# Side-chain substitutions in a nanobody against a bacterial antitoxin

The target was the antitoxin of a toxin-antitoxin stability system from Alphaproteobacteria.

Target sequence: MPEIIETTVYRLDELSDGAKDKARAWYREGGFDYGWYDAVYEDFQRIAEILGLNLKTRTVRLMGGGTRQEPCIWFRGFSSQGDGACFESWYSYRKHAPRLIREYAPQNTELHRIADALQAIQRRNFYQLRADASHRGHYYHEYCMSISVERDSPTWQDMTEDAEETIVEALRDLARWLYRQLYREYDYLSSDEVVDETIAANEYTFTEAGRRFG

Starting nanobody, numbered sequentially rather than by an antibody scheme: QVQLVESGGGSVQAGGSLRLSCAASGRTLVLYIMAWFRQAPGKERENVAVISRRGDETYYAESVKGRFTISRDNAKNTVYLQMNSLKPEDTAVYYCAAKKSTLFDGYPAKFFDYWGQGTQVTVSS

Co-folded model of the target and the binder:
Amino acid sequence: MPEIIETTVYRLDELSDGAKDKARAWYREGGFDYGWYDAVYEDFQRIAEILGLNLKTRTVRLMGGGTRQEPCIWFRGFSSQGDGACFESWYSYRKHAPRLIREYAPQNTELHRIADALQAIQRRNFYQLRADASHRGHYYHEYCMSISVERDSPTWQDMTEDAEETIVEALRDLARWLYRQLYREYDYLSSDEVVDETIAANEYTFTEAGRRFG
Amino acid sequence: QVQLVESGGGSVQAGGSLRLSCAASGRTLVLYIMAWFRQAPGKERENVAVISRRGDETYYAESVKGRFTISRDNAKNTVYLQMNSLKPEDTAVYYCAAKKSTLFDGYPAKFFDYWGQGTQVTVSS
Repeated sequence: MPEIIETTVYRLDELSDGAKDKARAWYREGGFDYGWYDAVYEDFQRIAEILGLNLKTRTVRLMGGGTRQEPCIWFRGFSSQGDGACFESWYSYRKHAPRLIREYAPQNTELHRIADALQAIQRRNFYQLRADASHRGHYYHEYCMSISVERDSPTWQDMTEDAEETIVEALRDLARWLYRQLYREYDYLSSDEVVDETIAANEYTFTEAGRRFG
Repeated sequence: QVQLVESGGGSVQAGGSLRLSCAASGRTLVLYIMAWFRQAPGKERENVAVISRRGDETYYAESVKGRFTISRDNAKNTVYLQMNSLKPEDTAVYYCAAKKSTLFDGYPAKFFDYWGQGTQVTVSS
């Protein structure tokens, strides 16, 4: 015959301060390590589309033999000098990008500046500038992107002198913006306040000492 | 995938108050910007109020400023709309909506991914 053993379990708000710290540590180590950056990536993909970036994808093999496509976005953070974010994309002119970015992110003046800079340089080049950003090397920051710029001119006109630098700096600024969002998201999700709210919302329970039960 | 269920709608006299609740399931709301929208008969759905993931930033439509208060309790996975000094013009179906985003920006309905089924609020003269 199986035996029933009764164990007292506690919600987070029923724990002592020391036990709460243990419960939080449990959550930080295992509870949010998977896909925590998804919201940042989702916003970035929408922003990229508005700005005229077509993010490259990579094939990831699934357990069981299937595959899926993931965007070519990478980062490492958030403490060392080699840390940052980068991406691989094609870039071309996107009509109305300055208006559309203000509709999507009305308070984000950095994104507005990036869109305006891209629009202005495209206008000066008859909207014919294209770029290809590829990642190279072992680090994940904006200078690890190899960015080539060309003008797709049917009459073989050269790009303006400032076109390459303007496009390159805009894409690097976007990678720096992405890194800041990833950093802010990590800080948000790892704060005691958000950890506590998440533990409570999921109704996780613990021993009196703050070890996960269940 | 988050599921949203509104409650607290009903009929009230002008000048009265109601409190709407939006309970979430499937996902914790700590990841979502939350909003209330409303739609009166024959009109387009309009934004009423938006609240950031932490609850530290809010937006209100001009027509409801000073009368309505949006709030959230992430530990209870719930969002609220306190509606005071109600007017007949506030009569509508009220919808709770969620946007999975790290930006407290953009308030048109097309940016919100998840919606409740709505709750009727009727304000009589």

All structures and binding outcomes described here were predicted by computation, and none was measured.

1. The variant with K99Q, F104L and D105E underperformed the starting design, the first incumbent, in silico. All three sites lay in the nanobody's CDR3. The backbone of F104 had hydrogen-bonded to target Q107, which leucine only grazed. Glutamate at 105 still lay against target A105 and P106, but lost the aspartate's hydrogen bond to the Q107 backbone. Position 99 made little contact either way.

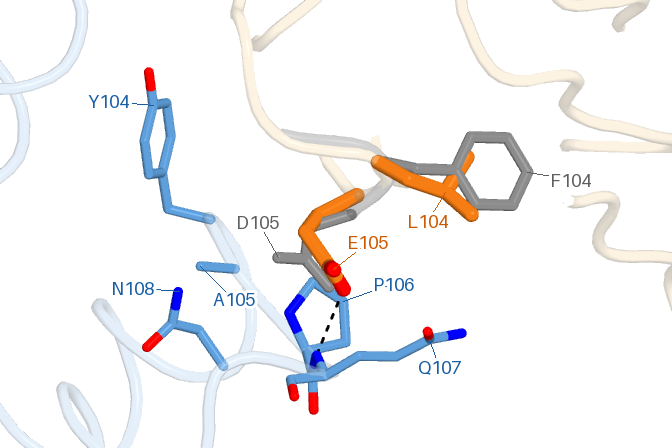
Nanobody F104L and D105E beside target A105, P106 and Q107, with old side chains in gray, new ones in orange and target residues in blue. Throughout, dashed lines are the polar contacts of just the one model drawn; the text counts only contacts that most of the models share.

2. Combining F104L and D105E with E57D in CDR2 also underperformed in silico. Position 104 again lost its bond to target Q107, but E105 preserved the aspartate's contacts, and nanobody G106 gained a backbone hydrogen bond with target Y104. D57 only brushed Q107. With so much retained, the contacts did not readily explain the decline.

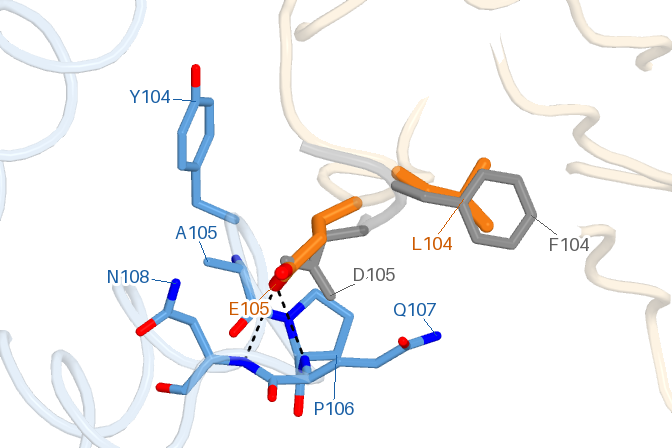
Nanobody F104L and D105E with the target segment from Y104 to N108.

3. V30R, K99I and Y107N together underperformed the incumbent in silico. In CDR1, V30 had rested against target Y188 and V194, its backbone hydrogen-bonded to Y188. Arginine exchanged all this for a hydrogen bond to target T198, suggesting that a long, charged side chain suited the patch poorly. In CDR3, I99 packed against target R46, while N107 made only marginal contact.

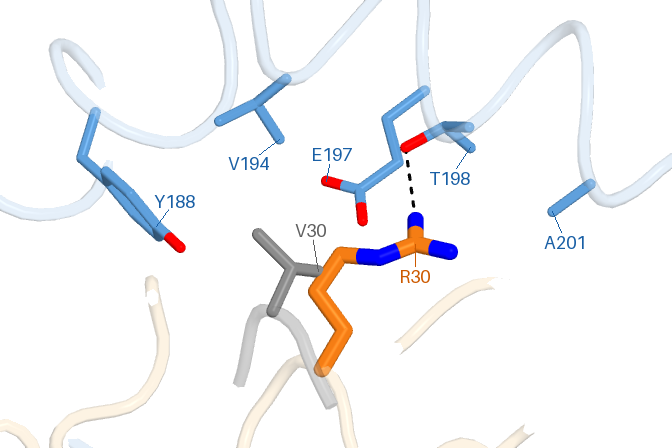
Nanobody V30R near target Y188, V194 and T198.

4. A variant carrying V30I and F111P underperformed in silico. The slightly larger isoleucine touched target V194 and E197 but lost Y188. In CDR3, proline removed the aromatic ring that had lain against target E103 and Y104, and the neighboring K110 lost its salt bridge to E103. Either substitution could have been responsible.

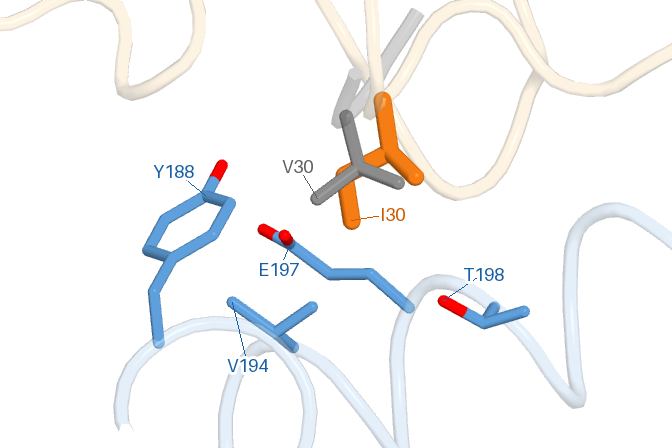
Nanobody V30I near target Y188, V194 and E197.

5. With F104T and K110Y, the nanobody underperformed by a wide margin in silico. Tyrosine, being uncharged, could not maintain the salt bridge from K110 to target E103, and hydrogen-bonded to target R46 instead. Both T104 and the unchanged D105 lost their bonds to target Q107. A new salt bridge from nanobody K99 to target E42 apparently did not compensate.

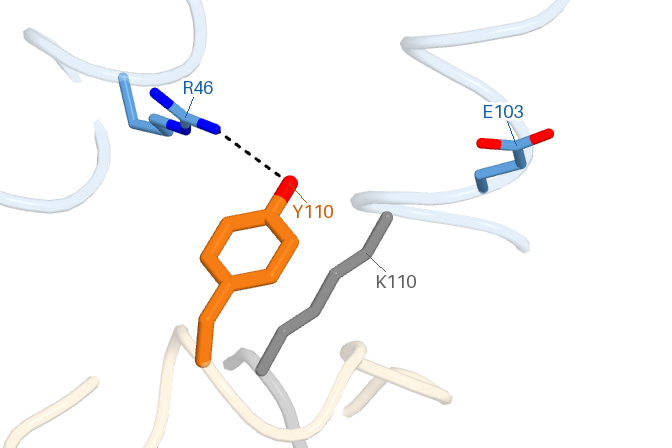
Nanobody K110Y with target R46 and E103.

6. The CDR3 substitutions T102R, L103P and D105N markedly underperformed in silico. T102 had hydrogen-bonded to target D43 through both backbone and side chain, whereas arginine paired with target E185. Proline lost the leucine's contact with target W177, and N105 left the target's A105–Q107 loop for D43 and Y104. Nanobody S101 also lost its bond to D43. Disruption of the closely fitted network around that carboxylate was a plausible cause.

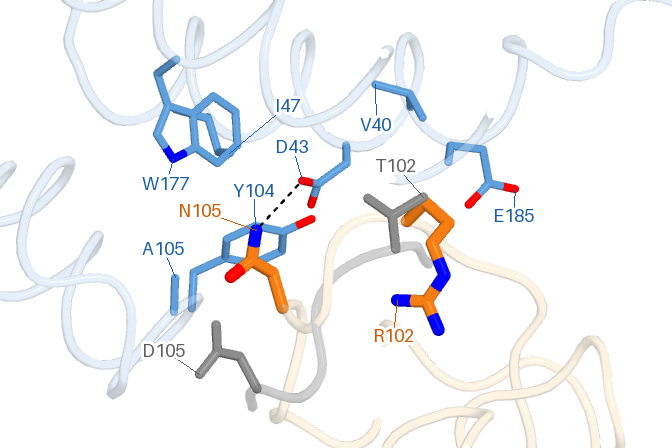
Nanobody T102R and D105N near target D43, Y104 and E185.

7. F104I, Y107I and D113N, all in CDR3, left the variant underperforming heavily in silico. Neutralizing D113 removed its salt bridge to target R46. I104 had no stable contact, and I107 scarcely reached target Y104. The unchanged L103 also gained target Y104 but lost W177, so both electrostatic and hydrophobic losses may have contributed.

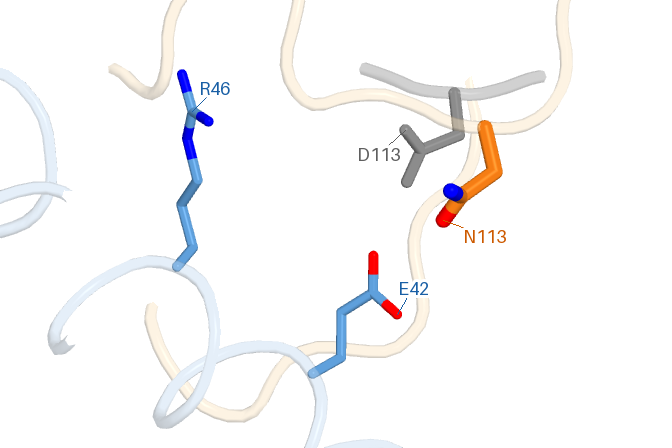
Nanobody D113N with target E42 and R46.

8. The aromatic set R54Y, G106Y and Y107W greatly underperformed the incumbent in silico. In CDR2, tyrosine kept the packing of R54 against target Y188 but forfeited its salt bridge to E193. In CDR3, Y106 gained packing on target P106 and Q107, and W107 packed and hydrogen-bonded with target Y104. The lost charge, or the loss of a flexible glycine, may have outweighed these additions.

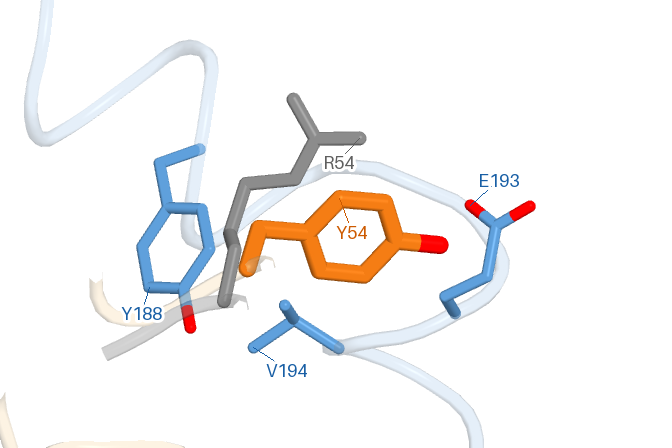
Nanobody R54Y beside target Y188, E193 and V194.

9. L31I, together with F104L and D105E, outperformed the starting design in silico and became the incumbent. In CDR1, L31 had grazed target L189, and isoleucine also lightly touched A39 and E185. L104 made no stable contact, while E105 kept the packing on target A105–Q107 without the hydrogen bond. Elsewhere, nanobody K100 gained a salt bridge to target D38, and framework N77 met target A201. Since the same CDR3 pair had featured in variants 1 and 2, L31I was a likely contributor, although it was never tested alone.

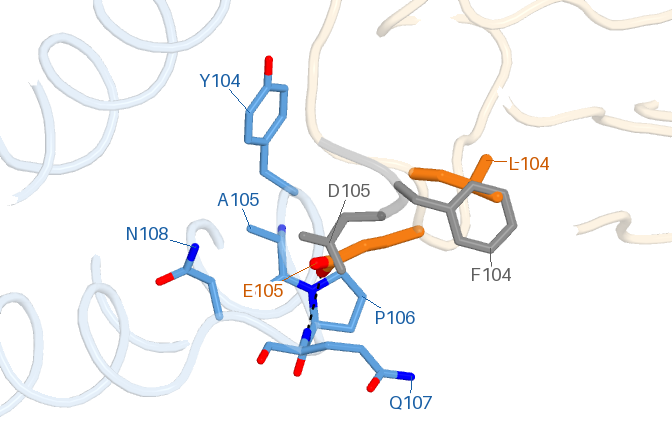
Nanobody F104L and D105E near target Y104, A105, P106 and Q107.

10. V30I, R53K and T102V underperformed the new incumbent in silico. In CDR2, lysine preserved the salt bridge from position 53 to target E185, while I30 added packing on target L189 and T198. V102 also packed more widely and kept its backbone bond to target D43, but it lacked the hydroxyl for the side-chain bond. That loss may have mattered more than the added nonpolar contact.

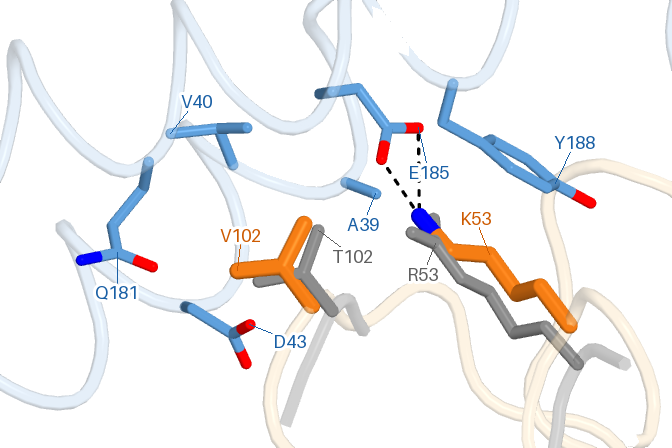
Nanobody R53K and T102V near target D43, E185 and Y188.

11. The variant bearing R27W, K99N and P108T underperformed in silico. In the incumbent, R27 of CDR1 formed salt bridges with target D33 and D38. K99 paired with target D43 and hydrogen-bonded to Y104, though it sat near the like-charged R46. Neither replacement held a stable contact, and position 108 had none before or after. Removing positive charge from an acidic surface may have contributed, as may the loss of framework contacts with target A201.

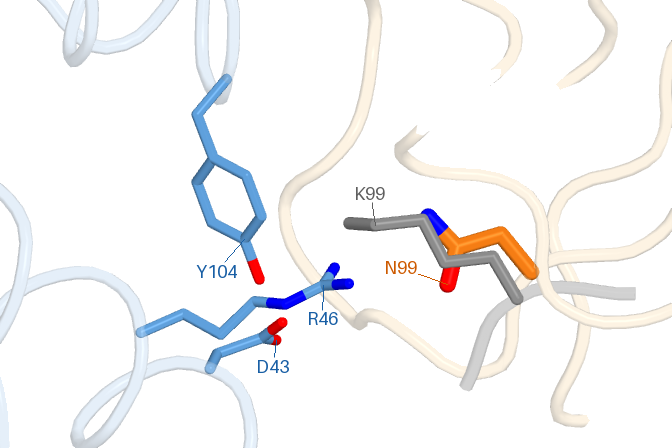
Nanobody K99N with target D43, R46 and Y104.

12. R53S, S101F and K110E underperformed severely in silico. No reliable binding arrangement emerged, so the new contacts were unknown. The original residues had each engaged a target carboxylate: R53 with E185, S101 with D43 and K110 with E103. Losing these partners, with a charge reversal at 110, probably spoiled the match to the acidic surface.

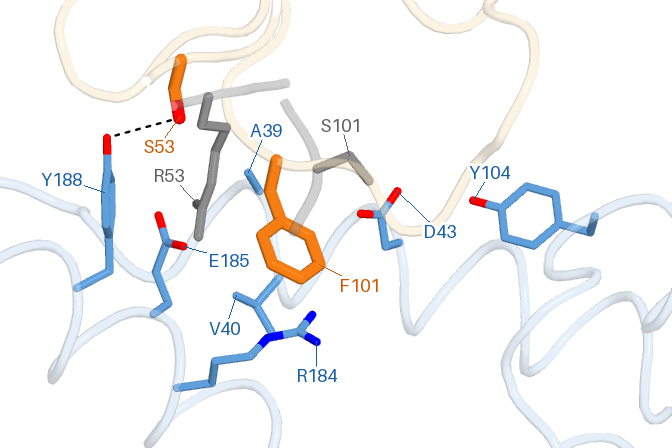
Nanobody R53S and S101F with target D43, E185 and Y188.

13. R53I, S101G and E105K likewise underperformed by a large margin in silico, and the nanobody could not be placed with confidence. Isoleucine could not supply a salt bridge to target E185, nor glycine a hydroxyl for D43. E105K reversed a charge beside the target's A105–Q107 loop. The resemblance to variant 12 implicated positions 53 and 101 without separating them.

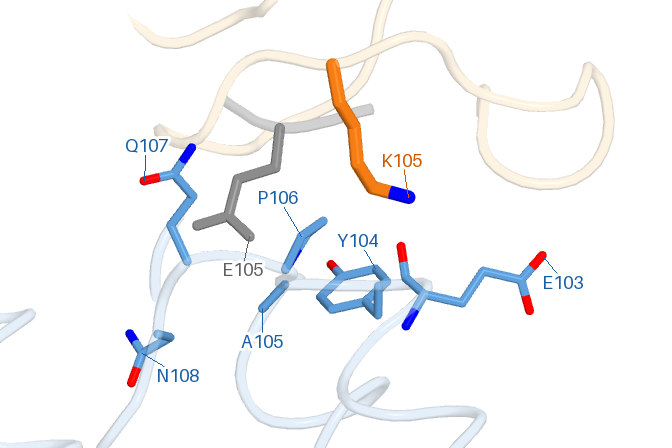
Nanobody E105K near target A105, P106 and Q107, with the variant superimposed on the incumbent's pose.

14. I33T in CDR1 and E57D in CDR2 outperformed the incumbent in silico, and both were carried forward. Neither position had a stable target contact before or after. The differences appeared in CDR3, where T102 gained packing on target E42 and D43, and the L103 backbone bonded to D43. Nanobody K99 lost its bonds to target D43 and Y104 but also escaped the like charge of R46. Any benefit was presumably indirect, perhaps through the seating of the loop.

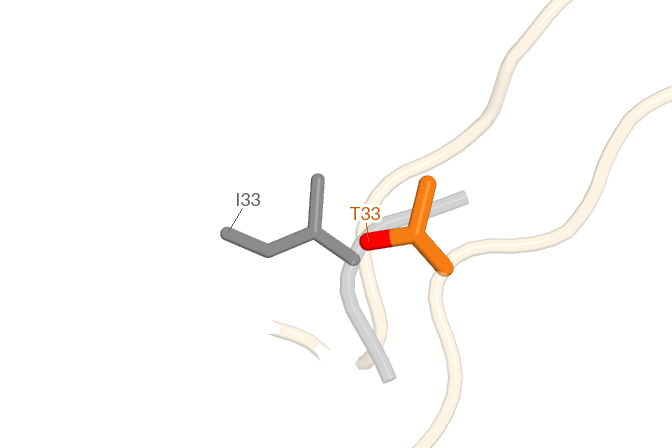
Nanobody I33T, with no target residue near enough to be drawn.

15. The double serine variant, K100S and T102S, underperformed in silico. S100 hydrogen-bonded to target E42 but gave up the lysine's packing on D38 and A39. S102 only skimmed target D43 and R184, where threonine had fitted against A39, E42 and D43. Although nanobody S101 and K110 recovered polar contacts, the smaller side chains seemed to fill this surface less well.

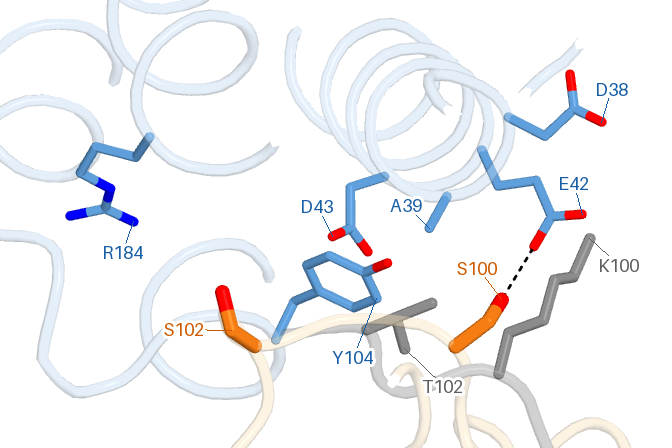
Nanobody K100S and T102S near target D38, A39, E42 and D43.

16. K99Q, E105P and F111Y outperformed the incumbent in silico and were all retained. Position 99 had no stable contact with either side chain. Proline moved the packing of position 105 from target P106 to Y104, and Y111 also met Y104, whereas F111 had lost touch with the target. Nanobody S101 and the T102 backbone regained hydrogen bonds to target D43, though T102 lost packing. Ring contacts around Y104 and a stiffer CDR3 offered a plausible explanation, but no substitution was isolated.

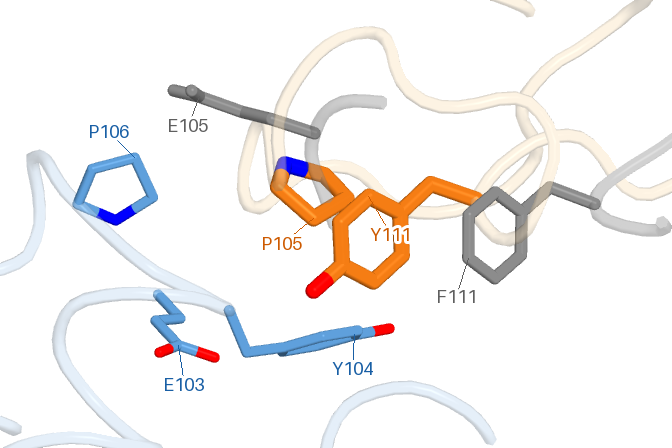
Nanobody E105P and F111Y beside target E103, Y104 and P106.

17. V30W with K100N substantially underperformed in silico. Tryptophan kept the backbone bond to target Y188 and added packing on L189, while asparagine lost the lysine's salt bridge to target E42. The nanobody shifted on the target, and its R54 lost a hydrogen bond to Y188 and packing on E193. The bulky indole, the missing charge or both may have displaced it.

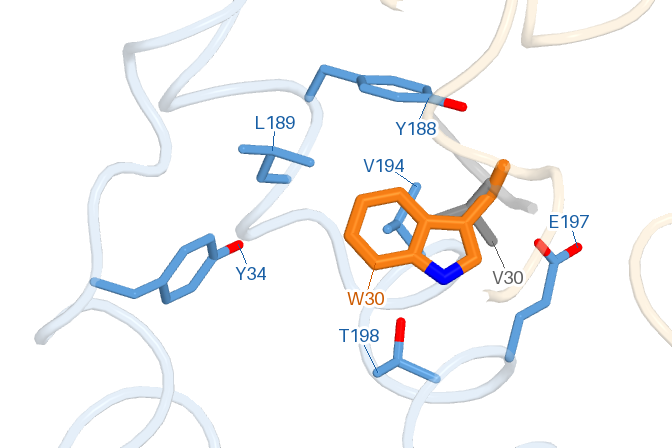
Nanobody V30W near target Y188, L189 and V194.

18. T28L, K100R and S101Y strongly underperformed in silico. In CDR1, L28 kept contact with target T198 but lost A201, as did framework N77. R100 formed salt bridges with target D38 and E42. Y101 packed on target E42, D43 and R46 and hydrogen-bonded to R46, but gave up the serine's bonds to D43 and Y104. Broader contact apparently could not replace a small, well-placed hydroxyl, although the other substitutions may have shared the cost.

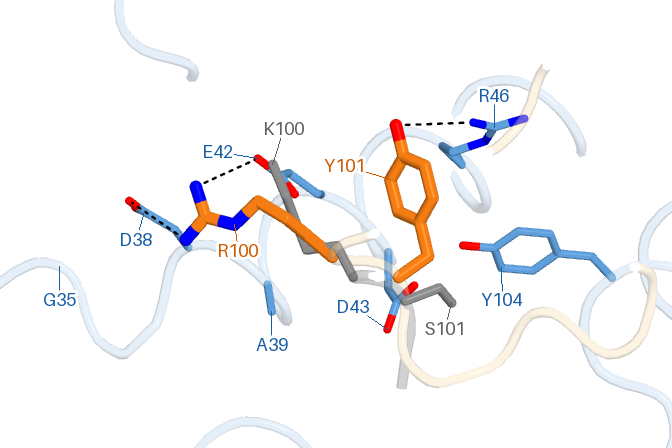
Nanobody K100R and S101Y near target D38, E42, D43, R46 and Y104.

The best design overall was variant 16, which far outperformed the starting nanobody in silico and had a confidently predicted interface. It carried L31I, I33T, E57D, K99Q, F104L, D105P and F111Y.

Final sequence: QVQLVESGGGSVQAGGSLRLSCAASGRTLVIYTMAWFRQAPGKERENVAVISRRGDDTYYAESVKGRFTISRDNAKNTVYLQMNSLKPEDTAVYYCAAQKSTLLPGYPAKYFDYWGQGTQVTVSS

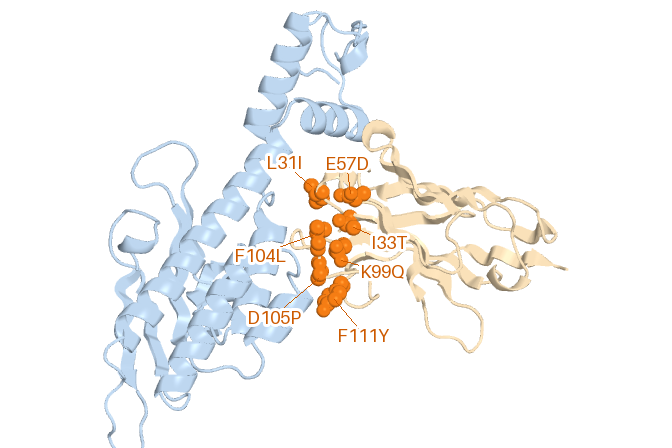
The whole final complex, with the target in pale blue, the nanobody in pale orange and side chains that differ from the start as orange spheres.

The predictions favored a binder that engaged two regions of this target. Around target D43, they favored small hydroxyl side chains at nanobody positions 101 and 102, flanked by a lysine at 100 to pair with target E42 and a leucine at 103 to pack against target I47, Y104, A105 and W177. Proline at 105 and tyrosine at 111 added ring contacts with target Y104. Around target Y188, they favored a compact valine at 30 and arginines at 53 and 54, which packed on that ring while pairing with target E185, E193 and E197. Nanobody T28 and framework residues N74, A75 and N77 extended the interface along target E197, T198 and A201.

The predictions disfavored variants that enlarged V30, stripped the positive charge from positions 53, 54 or 100, or replaced S101, T102 or L103. Because substitutions always came in groups, these were patterns rather than proven individual effects. Added bulk was no reliable route to better predicted binding. The favored designs kept the central side chains and adjusted the residues around them.